Scientist: The target is cobalt-factor II C20-methyltransferase from Thermoproteaceae, possibly just one domain of it, and the binder is a nanobody.

Target sequence: MIVVGLGPGDPSLVTVKAVEALRRADVVYVPASSRSERSLAERIVRRYTDAEVVVVEFPMGRTTEEELRRIAQGIEAGGNAVYAQLGDPALYSTFAKLMPFVKTPAEFVPGVTSITACAQYAGRVLAVGDQALAVVPASRRDLLEAAAELFDIVVVVKANRNVDVVNSLLRRFGGVAVRRCYMKDGEVSGEVTWDDYFTVAYIWRGR

Starting nanobody: DVQLQASGGGSVQAGGSLRLSCVASQNNIFSKVAGWYRQVPGSQRERVALIQGALTYYAGSVEGRFTISRDNAKNSIYLQMNNLKPEDSAVYYCRARRGTAYWGQGTQVTVSS

The two are predicted to dock like this:
């Protein structure tokens, strides 16, 4: 089986290798944790293949170990299967929940991560020289302030959470918030002023 | 060439049942990925059921009422449709995918109030 990254949202940012995998697929499994993620991922996949698309919902609240085993067995048994997720499969991957139940080695195809893509969307080079970069989920309130003190750049992923802390750090240290980068309704702002799952914030000291 | 023949459609009162069949002209056509679609005139085809390996998937509108099954020995897939509603009226198409897609010609299902 093959696990592919679909990139940040624009279908033209899918890698050539991912497109080749999608074209050979009989079935494409698309993990989604929201309707927006589902709609975007299905649209990208449909640009490149007429394979059957099966949505795997995460979190469905109560996805059980038994259901994960059944999905893994189905992926391994049924034709040319592709597991296709937004971004890059190395970072915050829902496939990681399936890996314990997958018996055969998966081939991974990298995708453009929103971590780097949203910085380019905002017209910025993320890090240069010896600058140290941290990637911190906004849900880790306990780490956000410490990371902003210690690192030259902090990339806050899923920055639709704990927005009060994220905006406080953006005002204190400087930076930008980005929603829906390389999507139709993309926006760059000095702070998070919206409620959107597709949110990344960059805290750049004095930048 | 591979042909899929769908059958078992017809007219039924609301609350009734029908069983659709789809037979492939060659072995192993349904062994991997197969499903049932339906189409109302003027609308896009929608998938109502899929079988892939040992797994089955259903559209929300039919879950609990429809059951897809497969018999590889008869080169067939089936759709058992229970508790039929007028909204289920459509042309039903079987599909298989094994490197390429194969479609049946369709069978009409009509559910009256």
């Amino acid at each position: 089986m093959i696990v592919v990254g679909l990139g940040p949202g624009d279908p033209s940012l899918v890698t050539v290798k991912a497109v080749e995998a999608l074209r050979r697929a009989d079935v494409v499994y698309v993990p989604a944790s929201s309707r927006s993620e589902r709609s975007l991922a299905e649209r990208i996949v449909r640009r490149y293949t007429d394979a059957e698309v099966v949505v795997v919902e995460f979190p469905m609240g109560r996805t059980t170990e038994e259901e994960l085993r059944r999905i893994a067995q189905g992926i391994e048994a049924g034709g040319n299967a592709v597991y296709a997720q937004l971004g890059d499969p190395a970072l915050y991957s829902t496939f990681a929940k399936l890996m314990p139940f997958v018996k055969t080695p998966a081939e991974f195809v990298p995708g453009v991560t929103s971590i780097t893509a949203c910085a380019q969307y905002a017209g910025r080079v993320l890090a240069v020289g010896d600058q140290a970069l941290a990637v911190v989920p906004a849900s880790r309130r306990d780490l956000l302030e410490a990371a902003a003190e210690l690192f030259d750049i902090v990339v806050v992923v899923k920055a639709n959470r704990n927005v009060d802390v994220v905006n406080s750090l953006l005002r204190r240290f400087g930076g930008v918030a980005v929603r829906r980068c390389y999507m139709k309704d993309g926006e760059v702002s000095g702070e998070v002023t919206w409620d959107d799952y597709f949110t990344v914030a960059y805290i750049w000291r004095g930048r | 060439d591979v042909q899929l023949q769908a059958s078992g459609g017809g007219s039924v009162q609301a609350g009734g049942s029908l069983r659709l069949s789809c037979v492939a002209s060659q072995n192993n056509i349904f062994s991997k990925v197969a499903g049932w679609y339906r189409q109302v005139p003027g609308s896009q085809r929608e998938r109502v059921a899929l079988i892939q390996g040992a797994l089955t998937y259903y559209a929300g509108s039919v879950e609990g009422r429809f059951t897809i099954s497969r018999d590889n020995a008869k080169n067939s897939i089936y759709l058992q449709m229970n508790n039929l509603k007028p909204e289920d009226s459509a042309v039903y198409y079987c599909r298989a995918r094994r490197g390429t897609a194969y479609w049946g010609q369709g069978t009409q299902v009509t559910v009256s109030s």

Where do they meet?

Colleague: The target's site spans strand residues including Val27, Tyr29, Glu52 and Val54, helical Arg70, Gln73 and Gly74, and loops bearing Asp26, Asp50 and Ala77 to Asn80. Numbering runs sequentially along each chain, with no antibody scheme. All structures and binding effects here are computed, not measured.

Scientist: What happens with K32Y in the binder's CDR1, G53N and L55N in CDR2, and R97N in CDR3?

Colleague: The modelled interaction gets stronger, and this variant becomes the incumbent, the design that further substitutions build on. Lys32 lay against target Gly79, whereas the broader Tyr32 also covers Asp26, Val27 and Ala77 and hydrogen-bonds to the Gly74 backbone. Asn53 settles against target Ala77, and Asn55 trades leucine's packing for a hydrogen bond to the target's Arg70 backbone. Asn97 still touches target Asp26 but gives up arginine's salt bridges to Asp26 and Asp50. The ring's coverage may outweigh that, though no substitution can be credited alone.

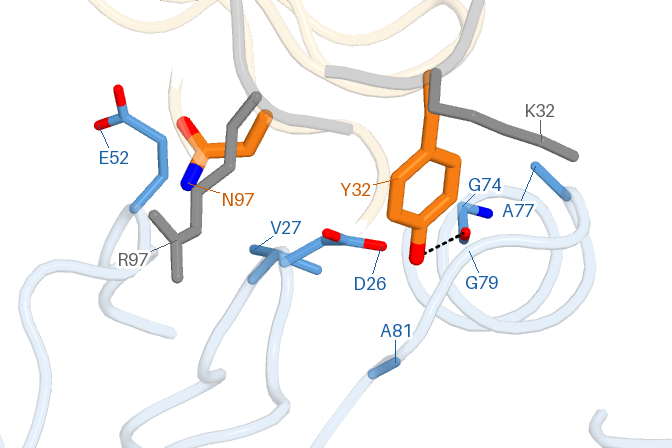
K32Y and R97N near target Asp26, Val27 and Gly79, with old side chains gray, new ones orange and target residues blue. Each close-up shows one of several predicted models, with close polar atoms joined by dashes; the description keeps to bonds found in a majority of the models.

Scientist: How about Y32F, V33I, N55G and Y57I?

Colleague: That is a large predicted loss. The variant has no reliable placement, so its contacts are unknown. It removes the Tyr32 hydroxyl, the likely partner of the target's Gly74 backbone, and the Asn55 amide near Arg70. It also reshapes the side chains lying against target Glu52 and Val54.

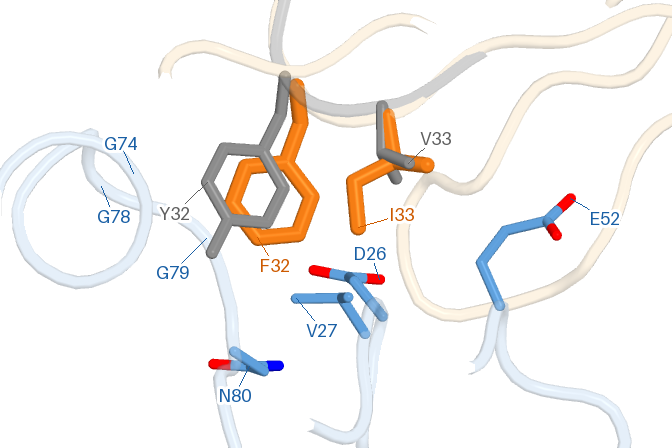
Y32F and V33I overlaid on the incumbent's pose, near target Asp26, Val27 and Glu52.

Scientist: And Y32R, Q52R, N55F and N97R?

Colleague: These are expected to reduce affinity sharply, and no convincing complex emerges. In the incumbent, Gln52 hydrogen-bonds to target Tyr29 and the Gly74 backbone, while Tyr32 covers Val27. Long, charged arginines may fit poorly on that partly nonpolar surface, but the other substitutions could contribute.

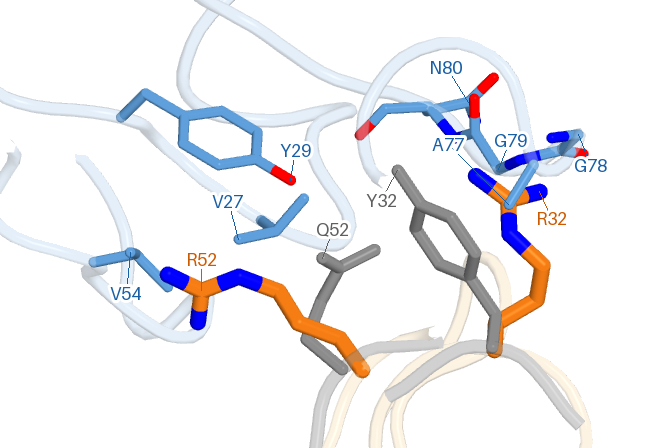
Q52R and Y32R superimposed on the incumbent's pose, beside target Val27, Tyr29 and Gly79.

Scientist: What do Y32K, Q52D, A54G and N97R do?

Colleague: The variant is predicted to bind more weakly. Lys32 only grazes the target loops that tyrosine covered, and Asp52 keeps the hydrogen bond to target Tyr29 but loses Gly74. Binder position 54 makes no lasting contact either way. Arg97 regains a salt bridge to target Asp50, which apparently cannot compensate.

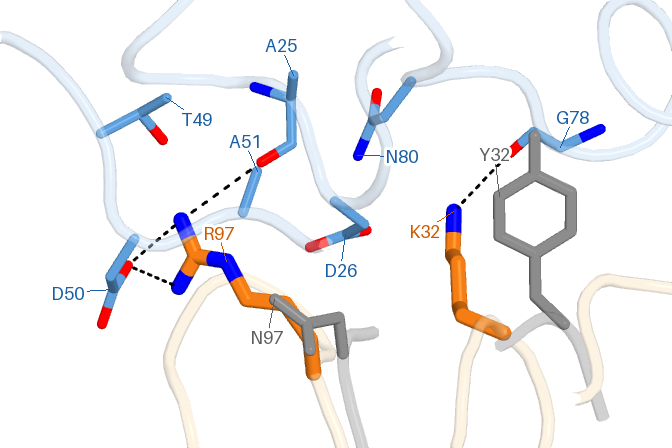
Y32K and N97R with target Asp26, Asp50 and Gly78.

Scientist: What about Q52A alone?

Colleague: It gives a predicted gain and becomes the new incumbent. Glutamine's hydrogen bonds to target Tyr29 and Gly74 disappear, and alanine only brushes that surface. Binder Tyr32 also loses its bond to Gly74, while Asn53 gains one to the target's Gln73 backbone. Perhaps a small side chain lets CDR2 settle better, or avoids the cost of stripping water from an amide.

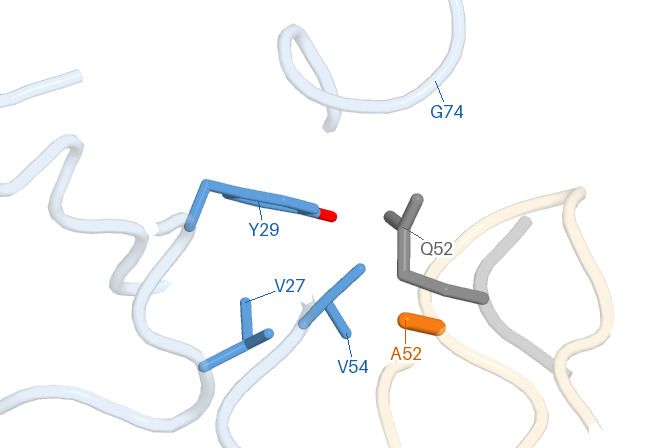
Q52A among target Val27, Tyr29, Val54 and Gly74.

Scientist: From there, what of Y32R, L50K, Y57F and R98K?

Colleague: The modelled interaction gets much weaker, with no dependable binding geometry. Tyr32's aromatic packing is removed, and lysine replaces the leucine resting against target Glu52. An opposite charge looks attractive there, but binder Arg47 and Arg95 already pair with that glutamate, so more positive charge may be unwelcome.

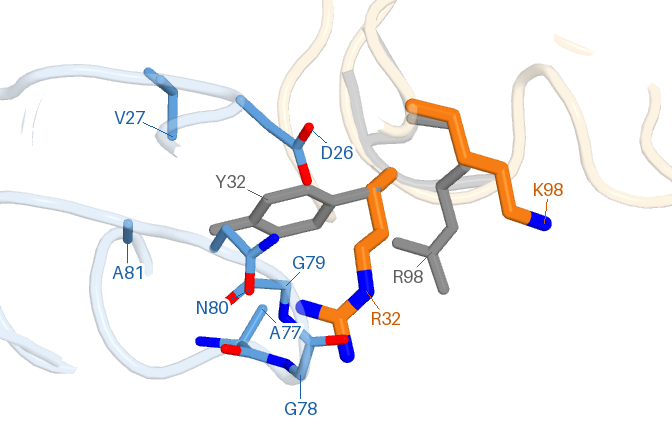
Y32R and R98K placed on the incumbent's pose, near target Asp26, Val27 and Gly79.

Scientist: How does V33I fare by itself?

Colleague: It is expected to reduce affinity. Isoleucine touches the same target residues as valine, Asp26, Val27 and Glu52, so the contacts don't explain the loss. The extra carbon may crowd an already filled space.

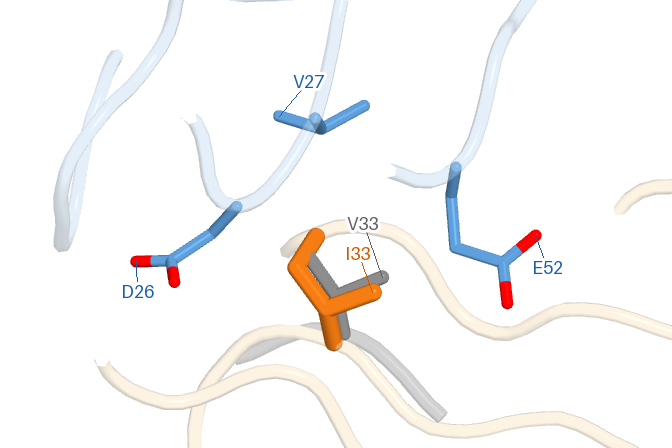
V33I against target Asp26, Val27 and Glu52.

Scientist: And L50A?

Colleague: The predicted loss is large. Leu50, in CDR2, lies against target Glu52, and with alanine the binder cannot be placed with confidence. Since nothing else changes, leucine's bulk seems important, possibly because it holds the glutamate among its polar partners and shields them from water.

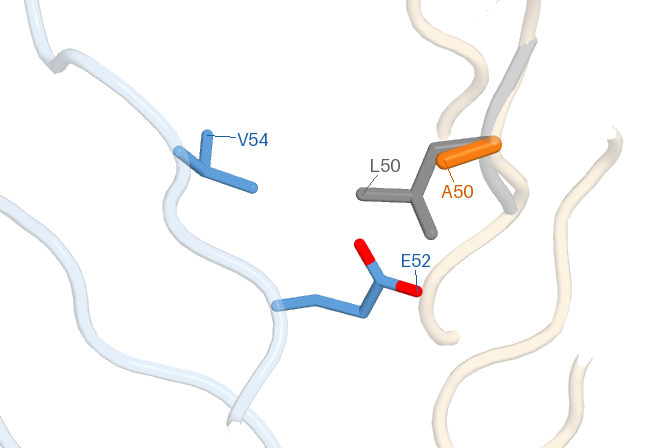
L50A overlaid on the incumbent's pose, with target Glu52 and Val54.

Scientist: What comes of N53Y, Y57M, R95N and N97H?

Colleague: This variant is predicted to bind far more weakly, and its position is uncertain. The incumbent's Arg95 forms a salt bridge with target Glu52 and hydrogen-bonds to the Asp50 backbone. Short, neutral asparagine cannot supply that bridge. This is a plausible cause, although the residues facing target Gln73, Val54 and Asp26 change too.

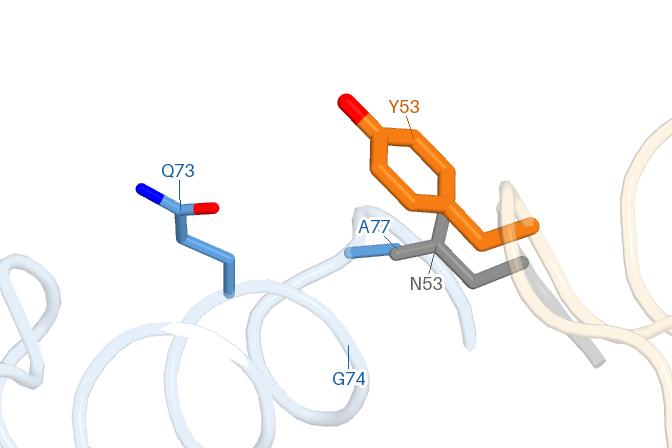
N53Y superimposed on the incumbent's pose, beside target Gln73, Gly74 and Ala77.

Scientist: Suppose the substitutions are L50I, A52R, R95L and R98G?

Colleague: Expected affinity falls steeply, and no trustworthy arrangement shows the new contacts. Target Glu52 is deprived of binder Arg95 while binder Leu50 changes shape, and a bulky arginine replaces the small Ala52. Any of these could be responsible.

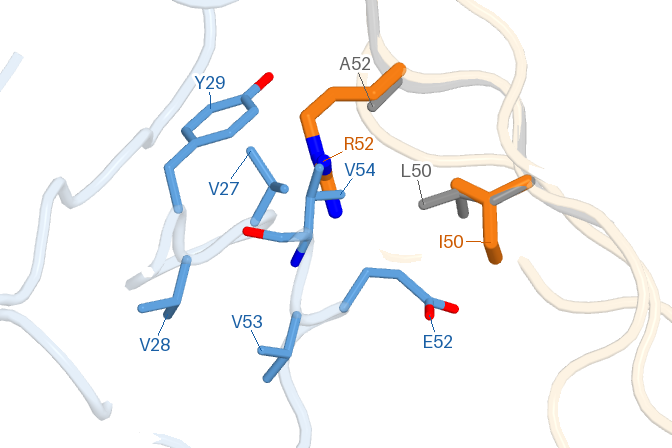
A52R and L50I placed on the incumbent's pose, near target Tyr29, Glu52 and Val54.

Scientist: What about Y32R, A52Q, N55L and R98D?

Colleague: They make the modelled interaction much weaker, leaving no well-defined complex. The Tyr32 ring goes, the favorable Q52A is reversed, and Asp98 could bring negative charge near target Asp26. The earlier variants carrying Arg32 also fare badly, but always alongside other substitutions.

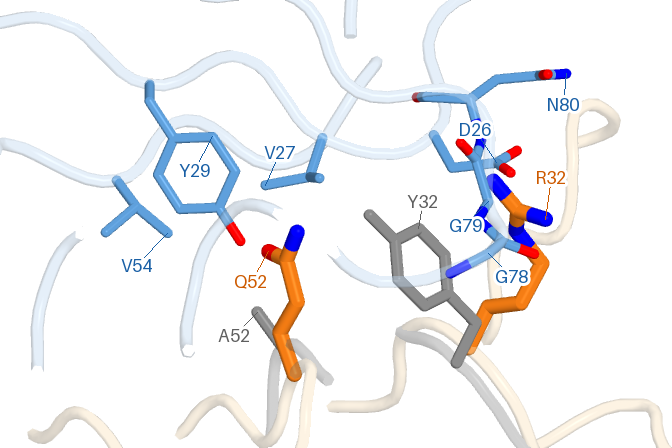
Y32R and A52Q overlaid on the incumbent's pose, with target Asp26, Val27 and Tyr29.

Scientist: And N53S alone?

Colleague: Predicted binding is essentially unchanged, so the incumbent keeps Asn53. Asparagine hydrogen-bonds to the target's Gln73 backbone, whereas serine rests against target Gly74 instead, which suggests that bond is replaceable.

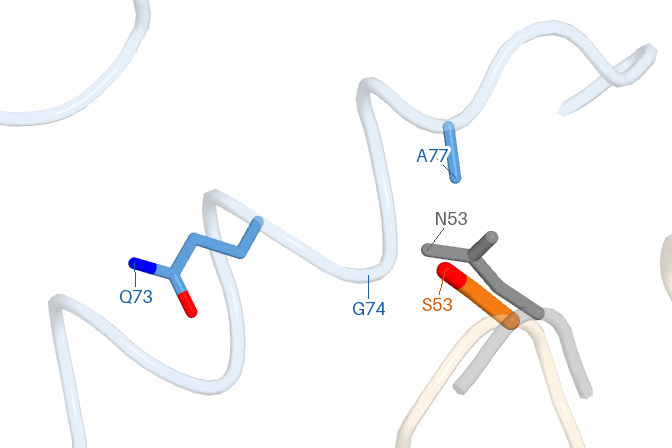
N53S beside target Gln73, Gly74 and Ala77.

Scientist: What does N97A do?

Colleague: It brings a large predicted loss. Both asparagine and alanine touch target Asp26, so the contacts offer no explanation. The amide might suit these acidic surroundings or support the shape of CDR3, but that is conjecture.

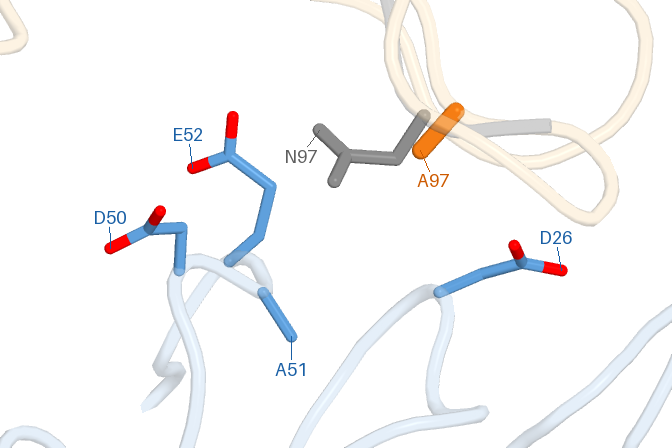
N97A near target Asp26, Asp50, Ala51 and Glu52.

Scientist: How about A52N?

Colleague: The binder is predicted to bind more weakly. Asn52 hydrogen-bonds to target Tyr29 and leans on Gly74, while binder Val33 loses contact with target Val27. As with glutamine, an amide here makes more contact yet does worse than alanine, perhaps by disturbing how its neighbors sit.

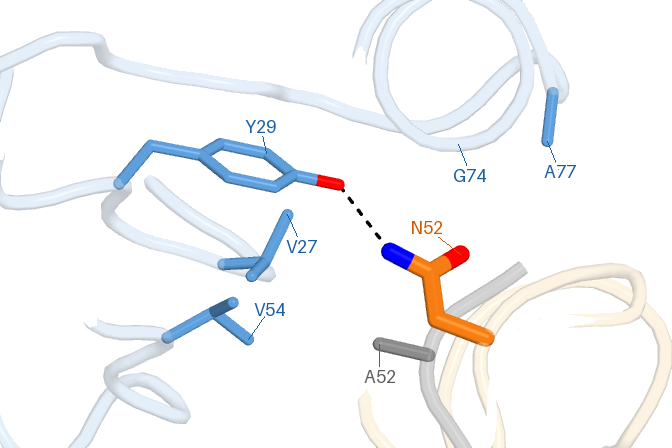
A52N among target Val27, Tyr29 and Gly74.

Scientist: And A52S, N53G, Y57F and N97R together?

Colleague: They are expected to reduce affinity greatly. Ser52 only skims the target, Gly53 loses the bond to target Gln73, and Phe57 still meets Val54. Arg97 gains a salt bridge to target Asp50 and a hydrogen bond to the Ala25 backbone. However, binder Tyr32 comes away from target Asp26 and Val27, and Arg95 loses its packing against Glu52. Those losses may outweigh the new bonds.

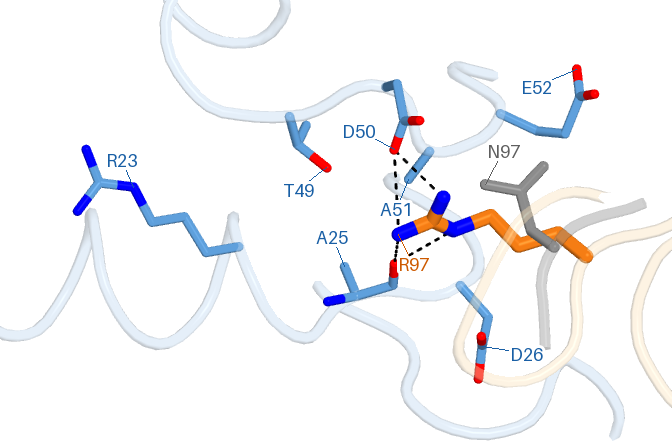
N97R with target Ala25, Asp26 and Asp50.

Scientist: Which design is best overall?

Colleague: The one carrying K32Y, Q52A, G53N, L55N and R97N. It is predicted to bind far more tightly than the start, with moderate confidence in its interface.

Final nanobody: DVQLQASGGGSVQAGGSLRLSCVASQNNIFSYVAGWYRQVPGSQRERVALIANANTYYAGSVEGRFTISRDNAKNSIYLQMNNLKPEDSAVYYCRANRGTAYWGQGTQVTVSS

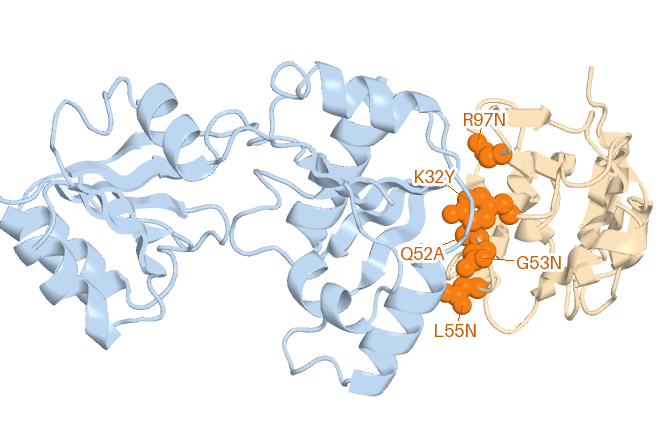
The final complex, with the target pale blue, the binder pale orange and side chains that differ from the start as orange spheres.

Scientist: So what does this target want from a binder?

Colleague: The predictions favor surrounding target Glu52 with salt bridges from Arg47 and Arg95, a hydrogen bond from Tyr37, and nonpolar packing from Leu50 and Val33. Framework residues Tyr37 and Arg47 are never varied, so their case rests on contacts. The best design also lays aromatic Tyr32 across target Val27 and the adjoining loops, sets Tyr57 against Val54, and meets target Asp26 with Asn97 and the Gly99 backbone.

On the binder, single substitutions favor small alanine at 52, bulky leucine at 50, valine at 33 and polar asparagine at 97, while 53 accepts asparagine or serine. The predictions argue against trimming 50 or 97 to alanine, enlarging 33, or putting an amide at 52 for the sake of a hydrogen bond. Less certainly, because the evidence comes from combined substitutions, they disfavor positive charge at 32 and replacing Arg95.